# Redesigning a Minibinder for a Zinc Ribbon Domain, Mutation by Mutation

The target is a zinc ribbon domain-containing protein.

Target sequence: MTEGTRFKVYCSQCREKVELPAPEFRLALGASRERTFYSFTCPACGASVRKIAGEKIVAALTAAGVHTMRLLPVDG

Starting binder, a minibinder of 75 residues: SRDEMRLVDLYWRLYRKAERGEATRREIRRVFRRIRRIARRAGIRIDKRAGNENIVPSGLSPELAREWRRQMREL

In silico complex, binder last:
Amino acid sequence: MTEGTRFKVYCSQCREKVELPAPEFRLALGASRERTFYSFTCPACGASVRKIAGEKIVAALTAAGVHTMRLLPVDG
Amino acid sequence: SRDEMRLVDLYWRLYRKAERGEATRREIRRVFRRIRRIARRAGIRIDKRAGNENIVPSGLSPELAREWRRQMREL
């Protein structure tokens, strides 16, 4: 875990920019870009915030050791 | 998809609760059962080869950690 890595993100619920360490994030990798997202709990309002994750943010979160779940279609 | 998001939300919500030491055996069993139903309905599976989705929450007792591992094996 890269303890020093922090991310500045926007909570659309309370319209606040917040800075959170990597362990506060979760990453879900789907079969397509629209099914790949990250999430966090906003420290200001407590909302669960989900955002579509582009390739650069996926790489950054992965390098930071963010807990990740990969989902695949079942073959057959 | 809606099912994928619900599955992931259920898992991470339970995971965070477990890290706080607040999850019970009954809750762990119930939530994993729900996740399995969603996965079957949606035709999806969790790729356990990805490396870190098998991390057991740190707040679980040894007994509950064994239950969590059992539930993960059944996914």

Every structure and every effect on binding described here is computed by prediction models; none has been measured in a laboratory.

## 1. M5E

Position 5 lies near the start of the binder's first helix. In the starting design, which is the first working design, Met5 rests against Phe37 of the target. The mutation replaces a flexible, greasy side chain with a shorter, negatively charged one.

M5E in the binder is predicted to leave binding to the target as is, so the working design keeps Met5. In the model, Glu5 still touches Phe37 and adds a salt bridge with the target's Arg50. A plausible reading is that the new charge pairing roughly makes up for the lost hydrophobic surface.

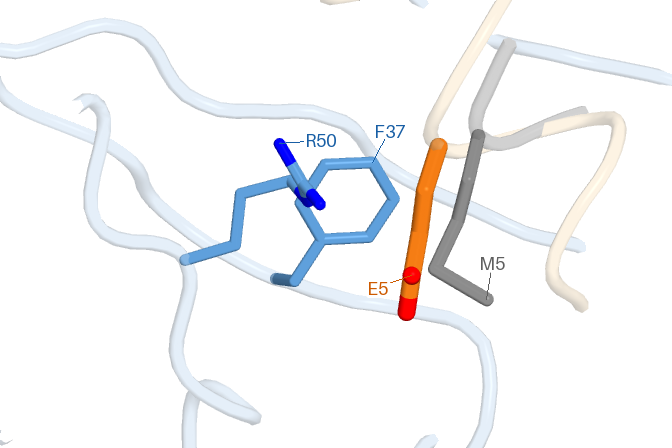
Close-up of M5E, with the old side chain in gray, the new one in orange, and the target's Phe37 and Arg50 in blue. Only one of the repeated predictions is pictured each time, with dashes for its possible hydrogen bonds; the text counts only contacts that most of the models share.

## 2. E53Q

Glu53 sits in a binder loop that follows the first strand, where it lies against the target's Met69. The mutation to glutamine keeps the side chain's length and polarity but removes its negative charge.

For E53Q, the predicted binding outlook is likely neutral, and Glu53 stays. Gln53 remains against Met69, and its backbone now pairs with the backbone of the target's Thr68. Met69 is uncharged, which may be why losing the charge opposite it matters so little.

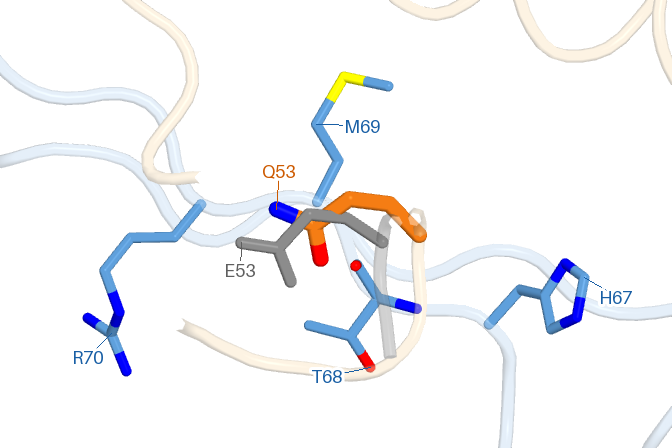
Close-up of E53Q, with the target's His67, Thr68, Met69 and Arg70.

## 3. D9H/G43W/R45S

This mutant changes three places at once. Asp9, in the first helix, only grazes the target's Ser48 and Arg50. Gly43, in the loop before the first strand, pairs backbone to backbone with Val74 of the target. Arg45, on that strand, pairs the same way with Leu72 and lays its side chain over Leu72 and Val74.

Relative to the working design, D9H/G43W/R45S is predicted to make the binder a poorer binder of the target, and none of the three mutations is kept. The model does not place any of the new side chains reliably, so there are no new contacts to interpret. Serine is much shorter than arginine and probably covers less of Leu72 and Val74, but the three changes came together and the blame cannot be divided.

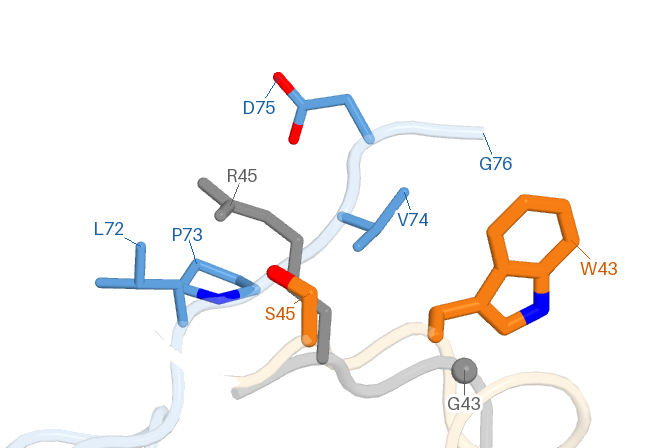
Close-up of R45S and G43W, with the target's Leu72, Pro73, Val74, Asp75 and Gly76.

## 4. I44W/N52H

Ile44 is on the binder's first strand, just within reach of the target's Leu72, Pro73 and Val74. Asn52, in the following loop, uses its side chain to hydrogen-bond to the backbone of Val66 and also lies against His67 and Thr68. The mutant puts a large aromatic ring at each position.

I44W/N52H in the binder is predicted to weaken binding to the target by a wide margin, and both original residues stay. Neither new side chain receives a dependable position in the model. Both replacements are bulkier than the residues they replace, so crowding is a reasonable suspicion, though this mutant cannot show which position suffers.

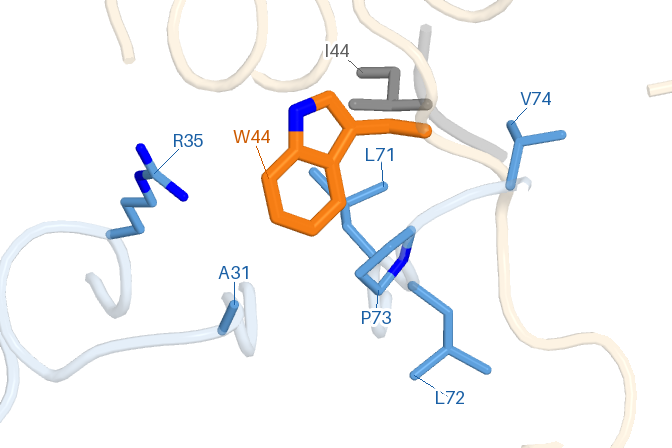
Close-up of I44W, with the target's Ala31, Arg35, Leu71, Leu72, Pro73 and Val74.

## 5. S1G/R16K/G43Y

Ser1, in the loop at the start of the chain, comes only loosely near the target's Arg35. Arg16, in the first helix, hydrogen-bonds through its side chain to the backbone of Glu24, but also lies close to Arg26, which carries the same charge. Gly43 again supplies its backbone pairing with Val74.

For S1G/R16K/G43Y, the predicted binding outlook is likely neutral, and the working design is unchanged. Gly1 gains a backbone pairing with Glu34, while Lys16 keeps only a loose approach to Glu24. Tyr43 holds on to the pairing with Val74 and reaches Gly76. Elsewhere Ile44 settles against Leu71, and Ile55 leaves His67. These gains and losses may simply offset one another.

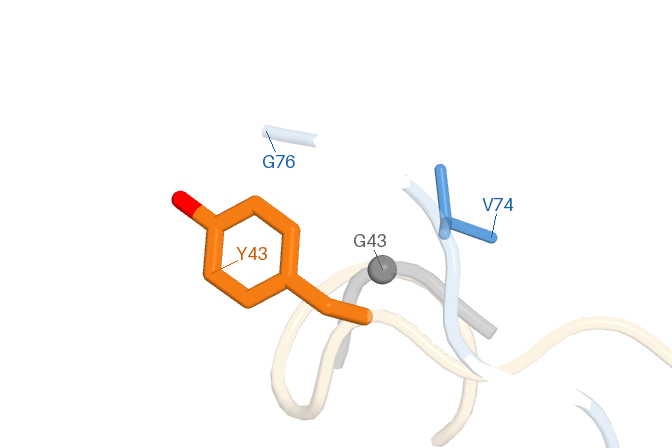
Close-up of G43Y, with the target's Val74 and Gly76.

## 6. I44E

This mutant returns to Ile44 alone, beside the target's Leu72, Pro73 and Val74. It exchanges a branched hydrophobic side chain for a charged one.

Relative to the working design, I44E is predicted to make the binder a far poorer binder of the target, and Ile44 stays. Glu44 has no reliable placement in the model. The likely reason is polarity: a negative charge is poorly suited to a setting of leucine, proline and valine. As the only change made, I44E shows that this position is sensitive even though isoleucine's own contacts look light.

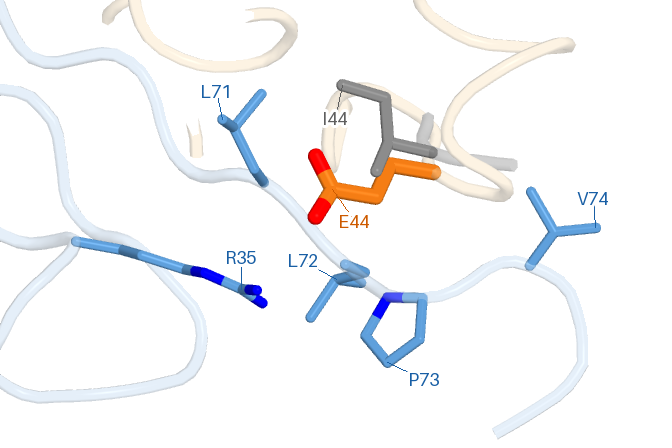
Close-up of I44E, with the target's Arg35, Leu71, Leu72, Pro73 and Val74.

## 7. N52S

Asn52 hydrogen-bonds through its side chain to the backbone of Val66 and touches His67 and Thr68. Serine is smaller but still polar.

N52S in the binder is predicted to leave binding to the target as is, so the mutation is not carried forward. Ser52 gives up the bond to Val66, but its side chain bonds to the backbone of Thr68, its own backbone bonds to His67, and it still lies against His67. A small polar residue can apparently find substitute hydrogen bonds here.

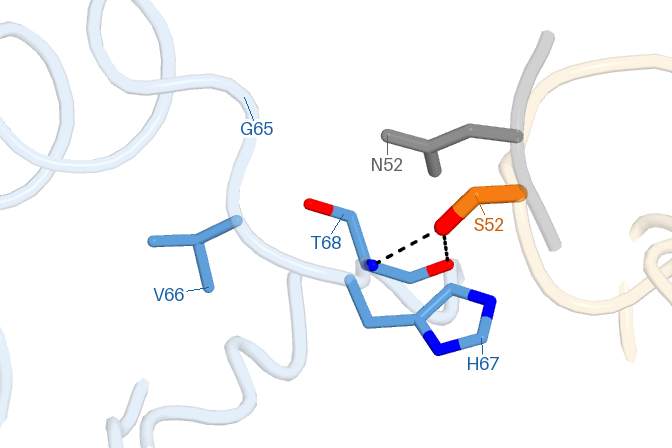
Close-up of N52S, with the target's Gly65, Val66, His67 and Thr68.

## 8. I44V

Ile44 is tested again beside Leu72, Pro73 and Val74, this time against valine, which is also branched and hydrophobic but slightly smaller.

For I44V, the predicted binding outlook is likely neutral, and isoleucine remains in the working design. Val44 lies against Leu72, while Ile55, in the later loop, loses its contact with His67. The result probably reflects how alike the two side chains are.

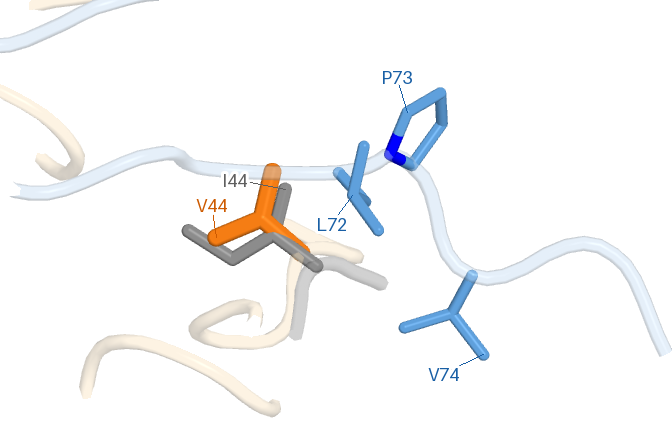
Close-up of I44V, with the target's Leu72, Pro73 and Val74.

## 9. Y15F

Tyr15, in the first helix, rests against the target's His67. The mutation to phenylalanine keeps the aromatic ring and removes its hydroxyl group.

Relative to the working design, Y15F is predicted to make the binder an equivalent binder of the target, and Tyr15 stays. Phe15 makes no lasting contact with the target in the model. The contact between Tyr15 and His67 therefore seems to contribute little to the prediction.

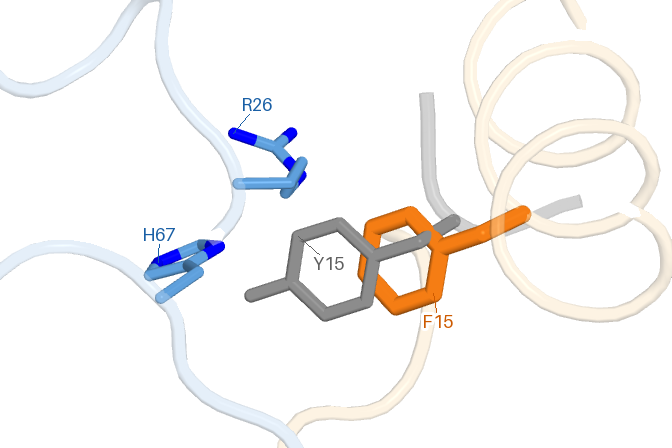
Close-up of Y15F, with the target's Arg26 and His67.

## 10. D9N

Asp9, in the first helix, only grazes Ser48 and Arg50. Asparagine is nearly the same size but carries no charge.

D9N in the binder is predicted to strengthen binding to the target. The mutation is kept, and the working design now carries Asn9. The new side chain hydrogen-bonds to the target's Arg26, which may account for part of the gain. Its neighbors shift as well: Glu4 reaches Phe37, Leu7 reaches Met69, and Val8 moves from Ala28 and Phe37 to Arg26, while Arg45 loses Val74.

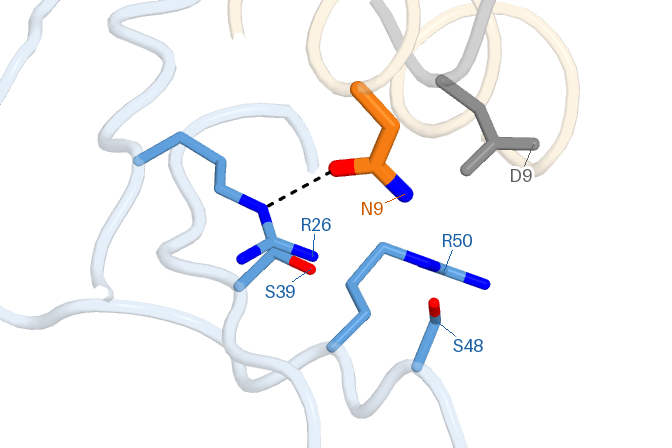
Close-up of D9N, with the target's Arg26, Ser39, Ser48 and Arg50.

## 11. E4G/V8I/I46L

In the working design, Glu4 forms a salt bridge with the target's Arg35 and touches Phe37 and Leu71. Val8, one helical turn further along, lies against Arg26. Ile46, on the first strand, lies against Met69.

For E4G/V8I/I46L, the predicted binding outlook is likely negative, and strongly so; all three mutations are dropped. Gly4 merely brushes Leu71. Ile8, by contrast, spreads over Arg26, Leu27, Ala28, Thr68 and Met69, and Leu46 stays on Met69. More contact at position 8 clearly does not rescue the mutant. Glycine's flexibility near the start of the helix may be part of the problem, but the three effects are not separated.

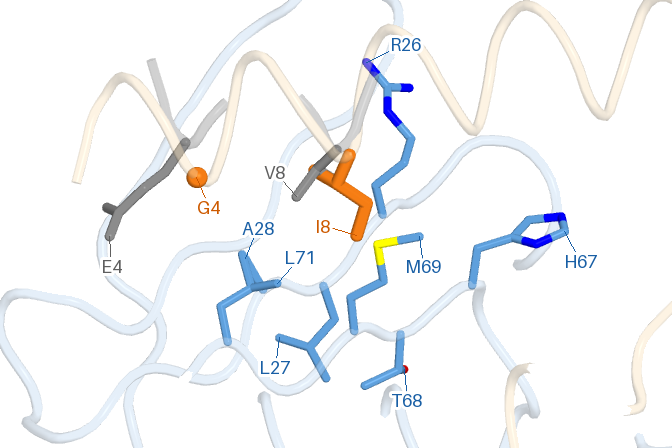
Close-up of V8I and E4G, with the target's Arg26, Leu27, Ala28, His67, Thr68, Met69 and Leu71.

## 12. I44A

In the working design, Ile44 lies against the target's Leu72. Alanine is still hydrophobic but much smaller.

Relative to the working design, I44A is predicted to make the binder a poorer binder of the target, so Ile44 stays. Ala44 comes only loosely near Arg35, Leu72 and Val74, and Leu7 loses Met69. The likely cause is missing bulk, since alanine leaves less hydrophobic surface to cover Leu72 than isoleucine or valine does.

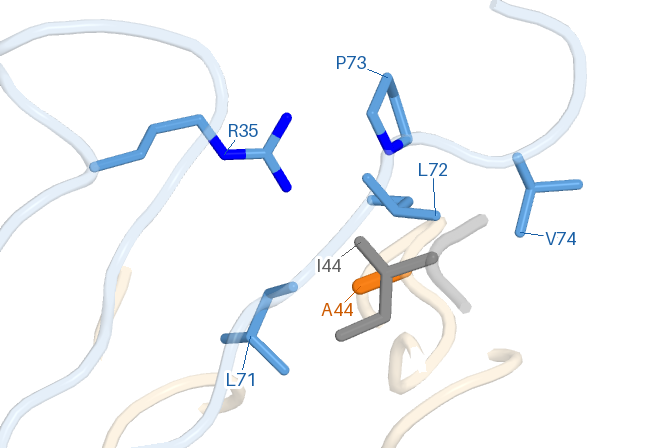
Close-up of I44A, with the target's Arg35, Leu71, Leu72, Pro73 and Val74.

## 13. S1M/V8T/N9Q

Ser1 passes loosely by the target's Arg50, Val8 lies against Arg26, and Asn9 hydrogen-bonds to Arg26. The mutant lengthens the side chains at positions 1 and 9 and makes position 8 more polar.

S1M/V8T/N9Q in the binder is predicted to leave binding to the target as is, and none of the mutations is kept. Met1 reaches Arg35 and Phe37, and Thr8 touches Phe37 and Met69. Gln9 loses the bond to Arg26 and only skims Ser48 and Arg50. Trp12 also gives up its bond to the backbone of Pro23. The new contacts may compensate for the lost hydrogen bonds, so the mutant does not reveal what Asn9 is worth alone.

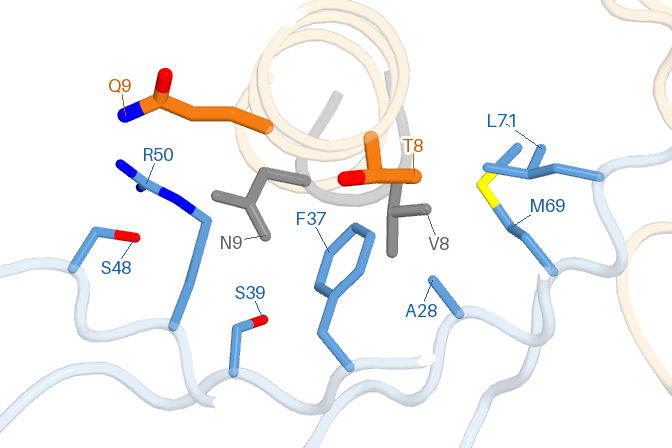
Close-up of V8T and N9Q, with the target's Ala28, Phe37, Ser39, Ser48, Arg50, Met69 and Leu71.

## 14. E4P/I35V/E53F

Glu4 has its salt bridge with Arg35 and its contacts with Phe37 and Leu71. Ile35, in the second helix, has no steady contact with the target. Glu53 lies against Met69.

For E4P/I35V/E53F, the predicted binding outlook is likely positive, and all three mutations join Asn9 in the working design. Pro4 gives up the salt bridge and only skims Leu71, Val35 remains out of contact, and Phe53 stays on Met69. Met5 moves from Phe37 to Arg26 and Ser39, and Ile46 reaches Leu71. A hydrophobic ring probably suits Met69 better than a charged side chain does, but no single mutation can claim the gain.

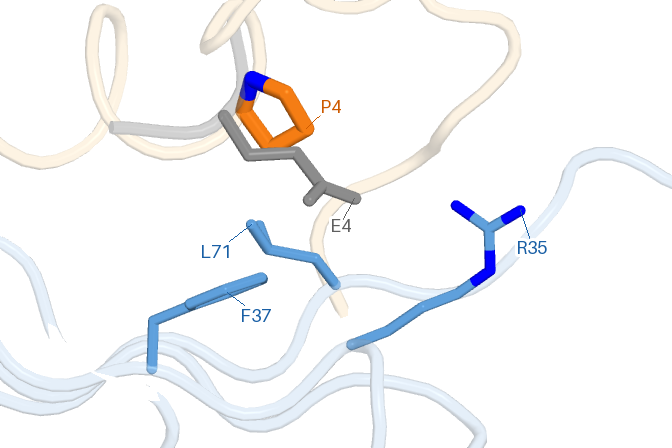
Close-up of E4P, with the target's Arg35, Phe37 and Leu71.

## 15. M5E/I55Q

Met5 now touches the target's Arg26, Ala28, Ser39 and Arg50. Ile55, in the later loop, touches nothing on the target steadily. M5E thus reappears in a changed setting, paired with a second mutation.

Relative to the working design, M5E/I55Q is predicted to make the binder a better binder of the target, and both mutations are kept. Glu5 forms a salt bridge with Arg50, hydrogen-bonds to Ser48 and lies against Phe37, which Pro4 now also touches. Gln55 remains out of contact. Opposite charges at Glu5 and Arg50 offer a likely reason, but I55Q was not tested separately, and M5E alone made no difference in the starting design.

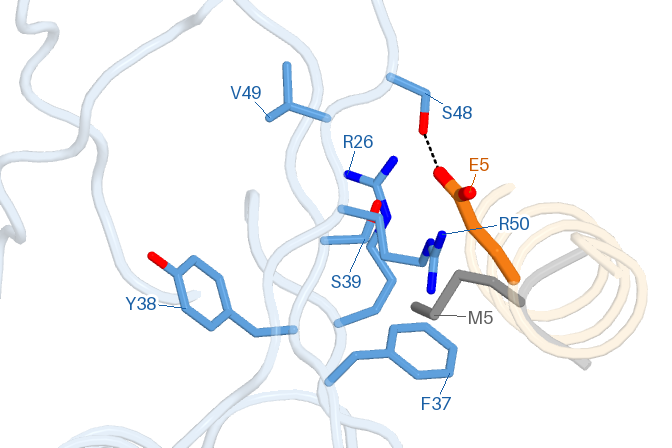
Close-up of M5E, with the target's Arg26, Phe37, Tyr38, Ser39, Ser48, Val49 and Arg50.

## 16. G43E

Gly43 still contributes its backbone pairing with Val74. Glutamate adds a long, negatively charged side chain at this position.

G43E in the binder is predicted to weaken binding to the target, and Gly43 stays. Glu43 keeps the pairing with Val74, so its own contacts do not explain the result. The visible losses are in the first helix: Glu5 loses its salt bridge with Arg50, Tyr11 leaves His67, and Trp12 loses its bond to the backbone of Pro23. How a change at position 43 would cause them is unclear.

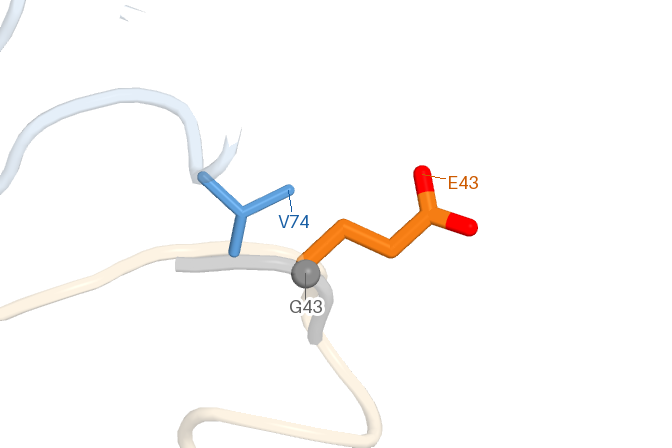
Close-up of G43E, with the target's Val74.

## The Best Design

The best design overall is the mutant from section 15. It carries E4P, M5E, D9N, I35V, E53F and I55Q, and is predicted to bind far better than the starting design.

Final binder sequence: SRDPERLVNLYWRLYRKAERGEATRREIRRVFRRVRRIARRAGIRIDKRAGNFNQVPSGLSPELAREWRRQMREL

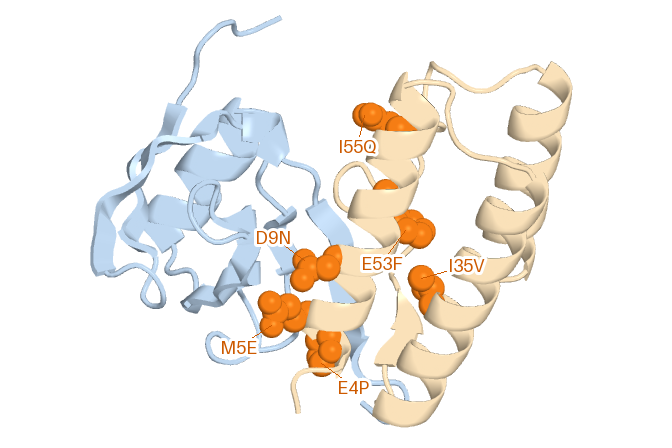
The whole final complex, with the target in pale blue, the binder in pale orange, and the side chains that differ from the start shown as orange spheres.

## What This Target Wants from a Binder

The predictions favor a binder that lays one helix and one strand, with its adjoining loops, across the target. The clearest lesson comes from position 44 on the strand, beside Leu72. Isoleucine and valine serve equally well, alanine is too small, and glutamate is strongly disfavored. Tryptophan also fared badly, though only alongside N52H. A medium-sized, branched hydrophobic residue is the safe choice.

Met69 attracts hydrophobic company: in the final model Leu7, Val8, Tyr11, Ile46 and Phe53 all touch it. Phenylalanine at position 53 belongs to a favorable combination, whereas removing the charge there with glutamine changed nothing by itself.

The target's arginines favor polar or acidic partners. Asparagine at position 9 is the one single mutation predicted to help, and in the final model it bonds to Arg26 and Ser48. Glutamate at position 5 pairs with Arg50, though its benefit appeared only in the later setting and together with I55Q. Asp47 forms a salt bridge with Arg70 throughout but was never varied, so its importance is presumed rather than tested.

At position 4, proline is acceptable within a favorable trio, while glycine appeared in a strongly unfavorable one; neither was tested alone. Position 52 tolerates a small polar residue. At position 43, glycine is a sound default: glutamate is disfavored, and tyrosine was neutral in combination. Position 15 accepts phenylalanine without a predicted cost.

What to avoid, then, is charge or lost bulk at position 44 and acidity at position 43. It is also unwise to judge a mutation by its contact count, since several mutants gained contacts without any predicted gain in binding.